# Antibody Fv variants against a Pectobacterium MbcA/ParS/Xre antitoxin family protein

Target sequence: MLSQVGNAAYAIEQAVALCEGDVSLAERWLSEPNRALEWKTPAEMLSSQSGIDEVLRLIKQLQHGVYR

Starting Fv: VH: QITLKESGPTLVKPTQTLTLTCTVSGFSLTKFDIHWIRQPPGKALEWLGVIGSDGDKDYNAAFMSRLTITKDNSKNQVVLTMNNMDPVDTATYYCARLLRAIPTFPYWGQGTLVTVSS VL: DIQMTQSPSSLSASVGDRVTITCKASQDIEIFLAWYQQKPGKAPKLLIYDAKIRFTGVPDRFSGSGYGTDFTFTISSLQPEDIATYFCQQYEYSQYTFGQGTKLEIK

Structure prediction before any mutation:
Amino acid sequence: MLSQVGNAAYAIEQAVALCEGDVSLAERWLSEPNRALEWKTPAEMLSSQSGIDEVLRLIKQLQHGVYR
Amino acid sequence: QITLKESGPTLVKPTQTLTLTCTVSGFSLTKFDIHWIRQPPGKALEWLGVIGSDGDKDYNAAFMSRLTITKDNSKNQVVLTMNNMDPVDTATYYCARLLRAIPTFPYWGQGTLVTVSS
Amino acid sequence: DIQMTQSPSSLSASVGDRVTITCKASQDIEIFLAWYQQKPGKAPKLLIYDAKIRFTGVPDRFSGSGYGTDFTFTISSLQPEDIATYFCQQYEYSQYTFGQGTKLEIK
Repeated sequence: MLSQVGNAAYAIEQAVALCEGDVSLAERWLSEPNRALEWKTPAEMLSSQSGIDEVLRLIKQLQHGVYR
Repeated sequence: QITLKESGPTLVKPTQTLTLTCTVSGFSLTKFDIHWIRQPPGKALEWLGVIGSDGDKDYNAAFMSRLTITKDNSKNQVVLTMNNMDPVDTATYYCARLLRAIPTFPYWGQGTLVTVSS
Repeated sequence: DIQMTQSPSSLSASVGDRVTITCKASQDIEIFLAWYQQKPGKAPKLLIYDAKIRFTGVPDRFSGSGYGTDFTFTISSLQPEDIATYFCQQYEYSQYTFGQGTKLEIK
């Protein structure tokens, strides 16, 4: 419910956290095609709720599988 | 502010066991994996293995029979143990860390040269 | 294991020259390739990841391209401080493998 209200902004915050506070690295990550998103960019996914949920799921997976 | 530093002996005799310690700062071992990578003089880097934030391990198949990686989260230390050293194991040994967004290595220790000779 | 083959093994060029180094993977690694710079006595420094993306703080004269098995690293205008060994690394698979390196010298 909370993620619904600020979903795109929250996903951007989580991408910055994934990049350890490096905003320019996070901007690049958001703007580049990603295999886990069928080569869509995370940024283009943020225009729909289902896309936001997929980006947040990807971020969570990356936080758990850093060594891969 | 993120640092990794390898320490341990620089000379080891054939058949002996190598023990190296990677001491980290600026991040928690409970949150990040630590990799070991070595470089024989004048040759390519070789990935040795990883210990995960959760303590899970994965080793290069070529070394797995004689390689052990352990850690102490409270001491910020990761320990590489490699048994039955041989002169071909002479190399600079590095510990390294990933970023979560990028599964490759922006953070490396300075490395420590280990020479294996009689 | 995936073999990473670089060419050339060494290269001599003048300041201002365009330098090109290639890396070939023995299997399809899609985009999951990094380029590193290593100066004598120093640890590797990450320059390029995901085949083409510059890491933070890396000058824009460094670039990369490629997909699948064939990858290219380019220095658009060689500077004196670019003397180093350059190598690629694949990370599509967890048994990470590295190229043997290209030693770059200034004429």

The site on the antitoxin combines helix residues, including L18, C19, L25, R28, L62 and Q63, with loop residues such as E20, D22, E32, R35 and W39. Target residues have no prefix, while H: and L: mark the binder's heavy and light chains, each numbered sequentially. The structures and the binding changes both come from a computational model, and neither is measured. Each variant is built on the best design so far, called the parent sequence.

## CDR-H3 and the neighbouring light chain

The first variant combines H:R100W and L:Y49I. In the starting design, H:R100 lies against L18 and Q63, and the framework residue L:Y49 rests on L25. Predicted binding after these mutations deteriorates sharply. The complex cannot be modelled reliably, so it is unclear whether the bulky tryptophan, the missing tyrosine ring or both are responsible.

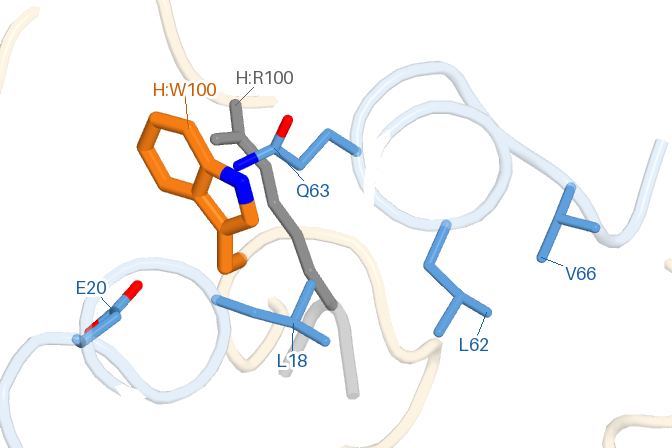
H:R100W is shown with L18, E20, L62, Q63 and V66, with the old side chain gray, the new one orange and target residues blue. These views use one predicted model apiece and draw its polar contacts as dashes; the text counts only contacts that most of the models share.

Next, L:Y49V changes the same L25 contact, while L:Y91K replaces a CDR-L3 residue with no stable target partner. Engagement of the target is predicted to fall steeply, again without a dependable binding geometry. Both variants swap L:Y49 for a smaller, branched side chain, which suggests that its ring matters, although neither isolates it.

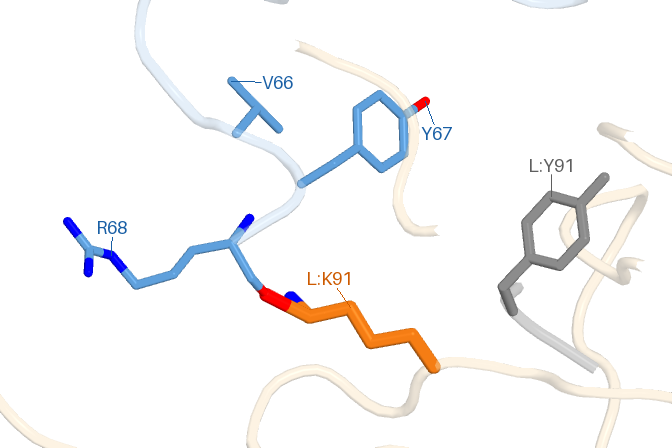
L:Y91K is shown with target residues V66, Y67 and R68.

H:K31D reverses a CDR-H1 charge that has no regular target contact, and L:I53N replaces a CDR-L2 isoleucine lying against R28 and E32. This variant should bind more tightly than the parent sequence, and both mutations carry forward. H:D31 grazes Q63, L:N53 stays against R28, and H:R100 reaches L62. A close approach between the positive charges of L:R54 and R28 also disappears. Reduced repulsion and a polar residue in a charged neighbourhood may help, but neither mutation can take sole credit.

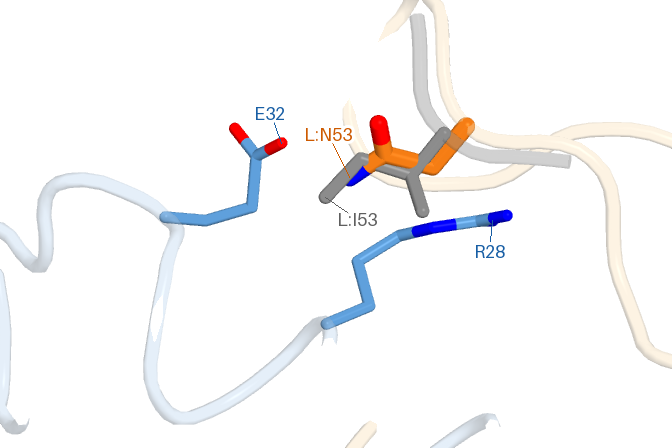
L:I53N is shown with target residues R28 and E32.

H:I102P comes with L:R54L. The CDR-H3 isoleucine sits against L25, while the CDR-L2 arginine only brushes R28. For this pair, computed binding deteriorates versus the parent sequence. Both new residues keep those contacts, though H:R100 loses L62. Proline may restrict the loop's shape, but the contacts explain little.

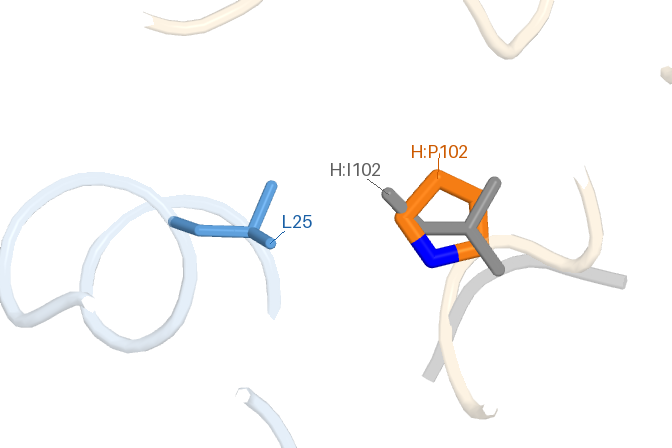
H:I102P is shown with target residue L25.

H:A101H enlarges a CDR-H3 alanine nestled against L18 and W29, and L:E92Y replaces the CDR-L3 salt-bridge partner of R35. Modelled binding after these mutations weakens. The histidine touches L18, L25 and W29 and makes a backbone hydrogen bond to Y67, while H:D33 and H:D54 gain salt bridges to R68. However, L:Y92 only skims R35, and packing is lost elsewhere, including H:I102 against L25. The gains apparently fail to offset the lost charge pair or the disturbed fit.

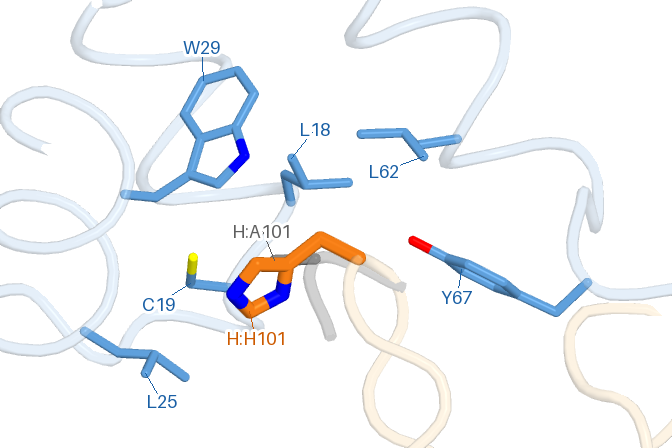
H:A101H is shown with target residues L18, C19, L25, W29, L62 and Y67.

H:G52R adds a side chain at a CDR-H2 position with no consistent target contact. Alongside it, H:Q100 is introduced by H:R100Q, replacing an arginine that touches L18, L62 and Q63 and hydrogen-bonds to the Q63 backbone. Predicted engagement strengthens, and both mutations join the parent sequence. Glutamine keeps L18, Q63 and the hydrogen bond, which its neutral amide is well suited to supply. H:Y107 gains a hydrogen bond to E20, and H:V50 leaves Y67. H:R52 finds no lasting partner, so any contribution from it is probably indirect.

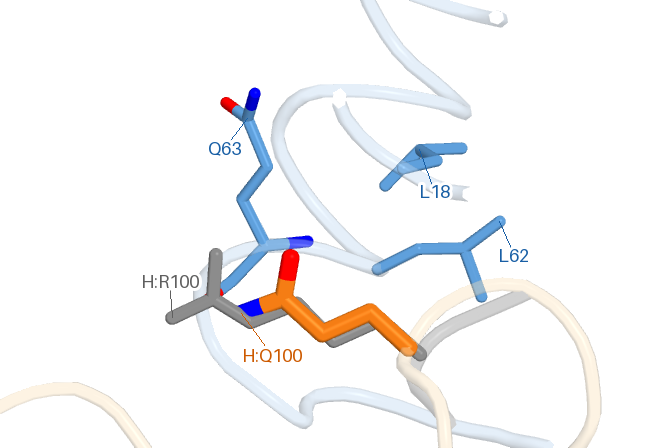
H:R100Q is shown with target residues L18, L62 and Q63.

## CDR-H1 and other contact loops

On this background, H:F32H is paired with H:A101H. The CDR-H1 phenylalanine lightly touches E20, and the alanine rests on L18. The variant should bind much less tightly than the parent sequence. H:H32 remains marginal, while H:H101 spreads across L18, C19, L25 and W29. Its neighbours let go: H:L99 loses E20, H:Q100 its hydrogen bond and H:I102 its contact with L25. The larger ring may be displacing the loop, though H:F32H could also contribute.

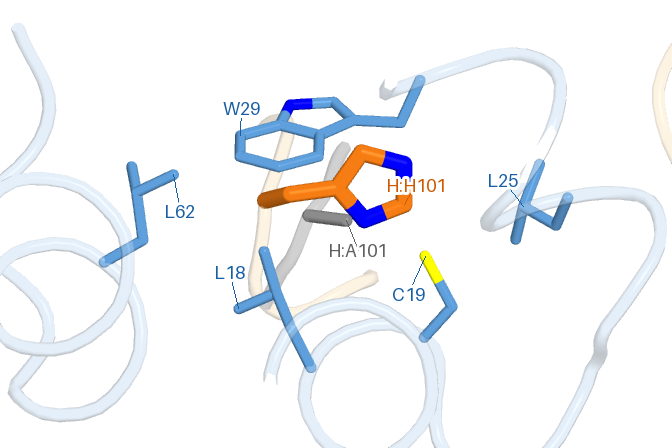
H:A101H is shown with target residues L18, C19, L25, W29 and L62.

H:D31E lengthens the acid that grazes Q63, and L:I31M changes a CDR-L1 residue lying on W39. Here, predicted binding holds steady, and the parent sequence is kept. Both replacements keep the old contacts, and L:E30 now touches W39 too. Preserving charge at one position and hydrophobic character at the other seems sufficient.

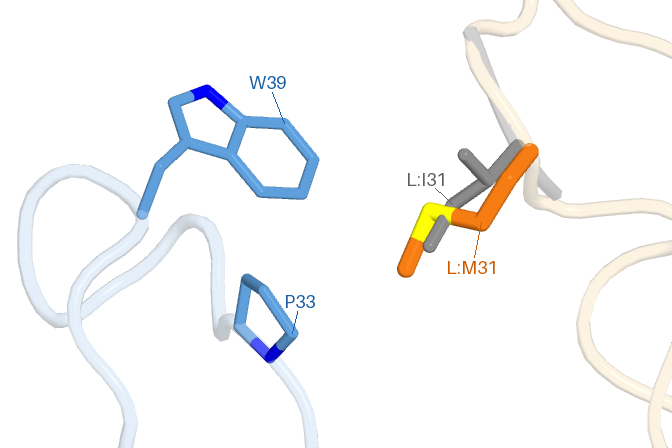
L:I31M is shown with target residues P33 and W39.

## Polar contacts at E20, E32, Q63 and D22

H:R97D and H:Y107N alter CDR-H3 residues that hold E20, through a salt bridge and a hydrogen bond respectively. Computed binding after these mutations deteriorates greatly. H:D97 puts a negative charge beside E20, and H:N107 hardly reaches it. Across the interface, L:K52 loses its salt bridge to E32 and L:I31 loses W39. Repulsion at E20 plausibly shifts the whole Fv, and new contacts from H:F32 and H:D54 do not appear to compensate.

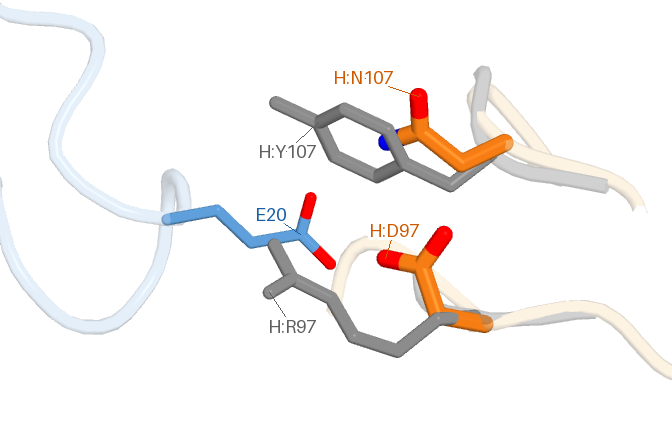
H:R97D and H:Y107N are shown with target residue E20, with the old binder overlaid on the new pose.

H:Y107V also changes the hydrogen-bond partner of E20, this time with L:K52H at the CDR-L2 salt bridge to E32. Engagement is expected to wane markedly. Valine makes no sustained contact, histidine only brushes E32, and H:I102 comes off L25. The likely cost is in the polar contacts, since valine has no hydroxyl and histidine is shorter than lysine and mostly uncharged.

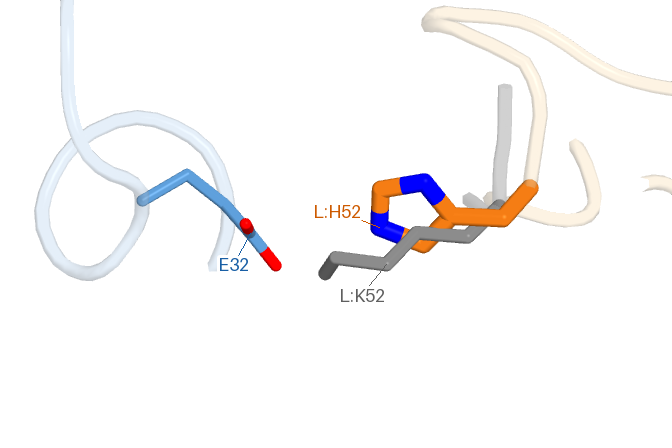
L:K52H is shown with target residue E32.

H:Q100R, made alone, restores arginine where glutamine touches L18 and Q63 and bonds to the Q63 backbone. This variant should bind about as well as the parent sequence, which stays in place. Arginine keeps the hydrogen bond and trades L18 for L62, while H:Y107 loses its bond to E20 and L:E30 its packing against R35. Either long polar side chain seems acceptable. That hints that H:G52R contributes to the earlier predicted gain, although no direct contact explains how.

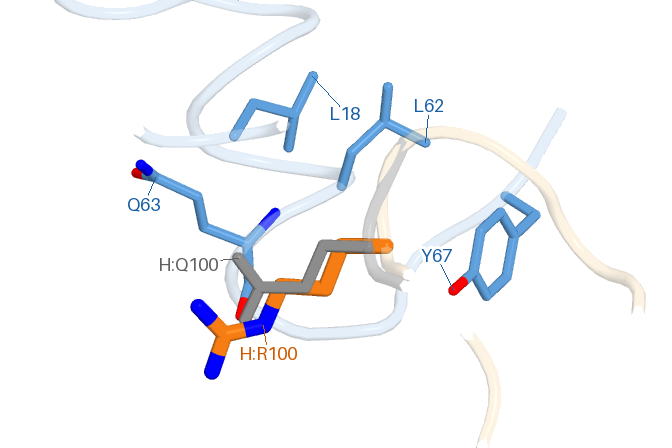
H:Q100R is shown with target residues L18, L62, Q63 and Y67.

L:T56Y replaces the CDR-L2 threonine that hydrogen-bonds to D22. With this single mutation, modelled binding drops far below that of the parent sequence. Tyrosine makes only glancing contact with D22, probably because its hydroxyl sits too far from the backbone to take over. The H:Y107 bond to E20 and L:E30 packing on R35 also go, but H:Q100R tolerates those losses, which points to the fit at D22.

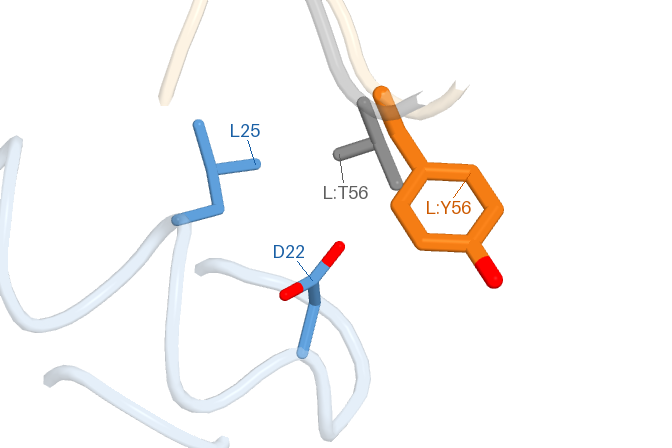
L:T56Y is shown with target residues D22 and L25.

## CDR-H3 around L18, E20 and L62

H:A101L enlarges the alanine against L18, and L:F32Q removes a CDR-L1 ring that lies against R35 and W39. Predicted binding after these mutations deteriorates severely, and no trustworthy pose emerges. Crowding at H:101 would agree with both histidine variants there, but losing the aromatic surface could matter just as much.

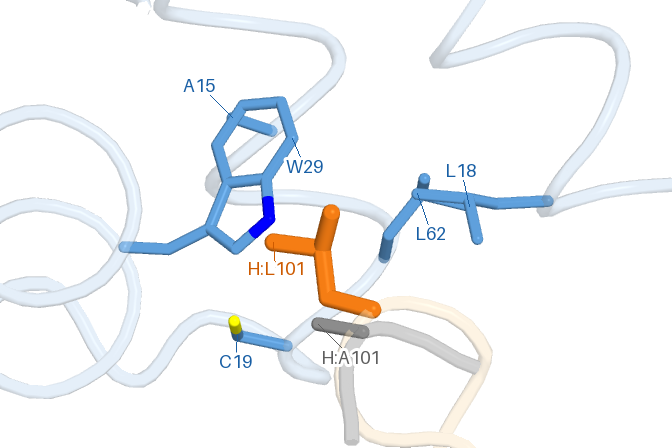
H:A101L is shown with target residues A15, L18, C19, W29 and L62.

H:R97K and L:K52G change the salt-bridge partners of E20 and E32, respectively. Computed engagement wanes sharply. H:K97 still pairs with E20, whereas L:G52 has no side chain to offer E32. The missing E32 bridge is the likelier cause, consistent with the L:K52H variant, though a cost from H:R97K cannot be excluded.

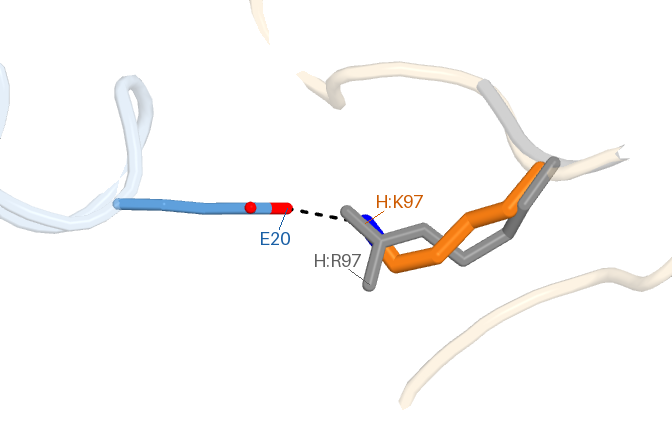
H:R97K is shown with target residue E20.

H:P103Q replaces a CDR-H3 proline that has no persistent contact with the target. The variant should bind far more tightly than the parent sequence, and the mutation is kept. Glutamine settles against L62, H:A101 reaches C19 and H:Y107 adds packing against E20, while H:L99 leaves E20. The benefit may come from the new side-chain contact, from releasing proline's backbone constraint, or from both.

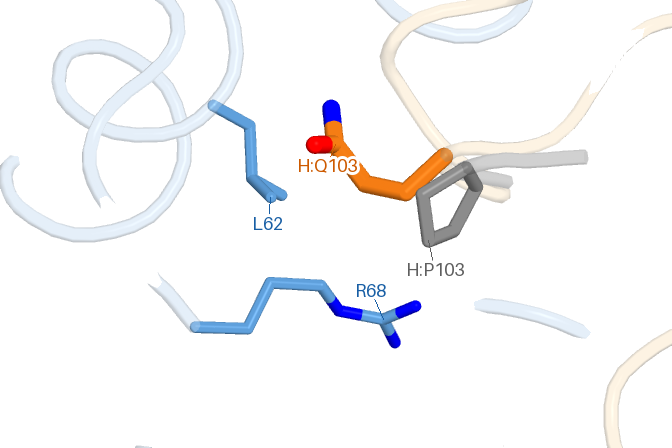
H:P103Q is shown with target residues L62 and R68.

## The whole interface

The best design carries H:K31D, H:G52R, H:R100Q, H:P103Q and L:I53N. Its interface is modelled with confidence, and it is predicted to bind far better than the starting Fv.

Its sequence: VH: QITLKESGPTLVKPTQTLTLTCTVSGFSLTDFDIHWIRQPPGKALEWLGVIRSDGDKDYNAAFMSRLTITKDNSKNQVVLTMNNMDPVDTATYYCARLLQAIQTFPYWGQGTLVTVSS VL: DIQMTQSPSSLSASVGDRVTITCKASQDIEIFLAWYQQKPGKAPKLLIYDAKNRFTGVPDRFSGSGYGTDFTFTISSLQPEDIATYFCQQYEYSQYTFGQGTKLEIK

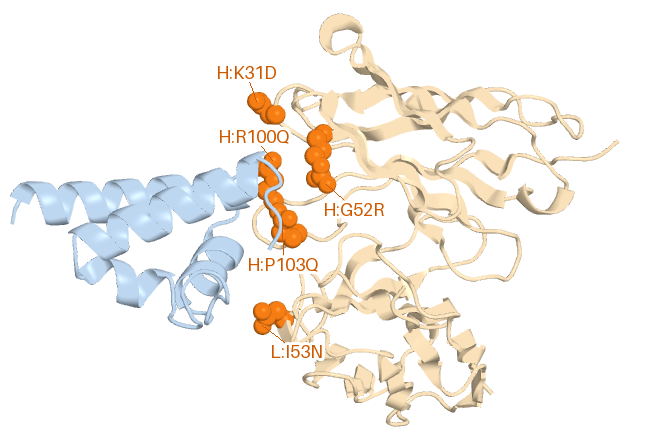
The whole final complex is shown with the target pale blue, the binder pale orange and side chains that differ from the start as orange spheres.

The predictions favor a matching partner for each acidic loop residue: a positive charge at H:97 and tyrosine at H:107 for E20, lysine at L:52 for E32, and a compact threonine at L:56 for D22. Against the helices, they favor a small alanine at H:101 beside L18 and C19, glutamine or arginine at H:100 to bond with the Q63 backbone, and glutamine at H:103 against L62. The favored light chain also sets tyrosine L:49 on L25, asparagine L:53 on R28, glutamates L:30 and L:92 against R35, and hydrophobic side chains at L:31 and L:32 on W39.

The evidence is most direct at H:100, H:103 and L:56, where mutations are made alone, and the rest is inferred from paired mutations and modelled contacts. On that basis, the predictions argue against bulk at H:101 or L:56, proline at H:103, an acid facing E20, removing the rings at L:32 or L:49, and giving up the salt bridges to E32 or R35.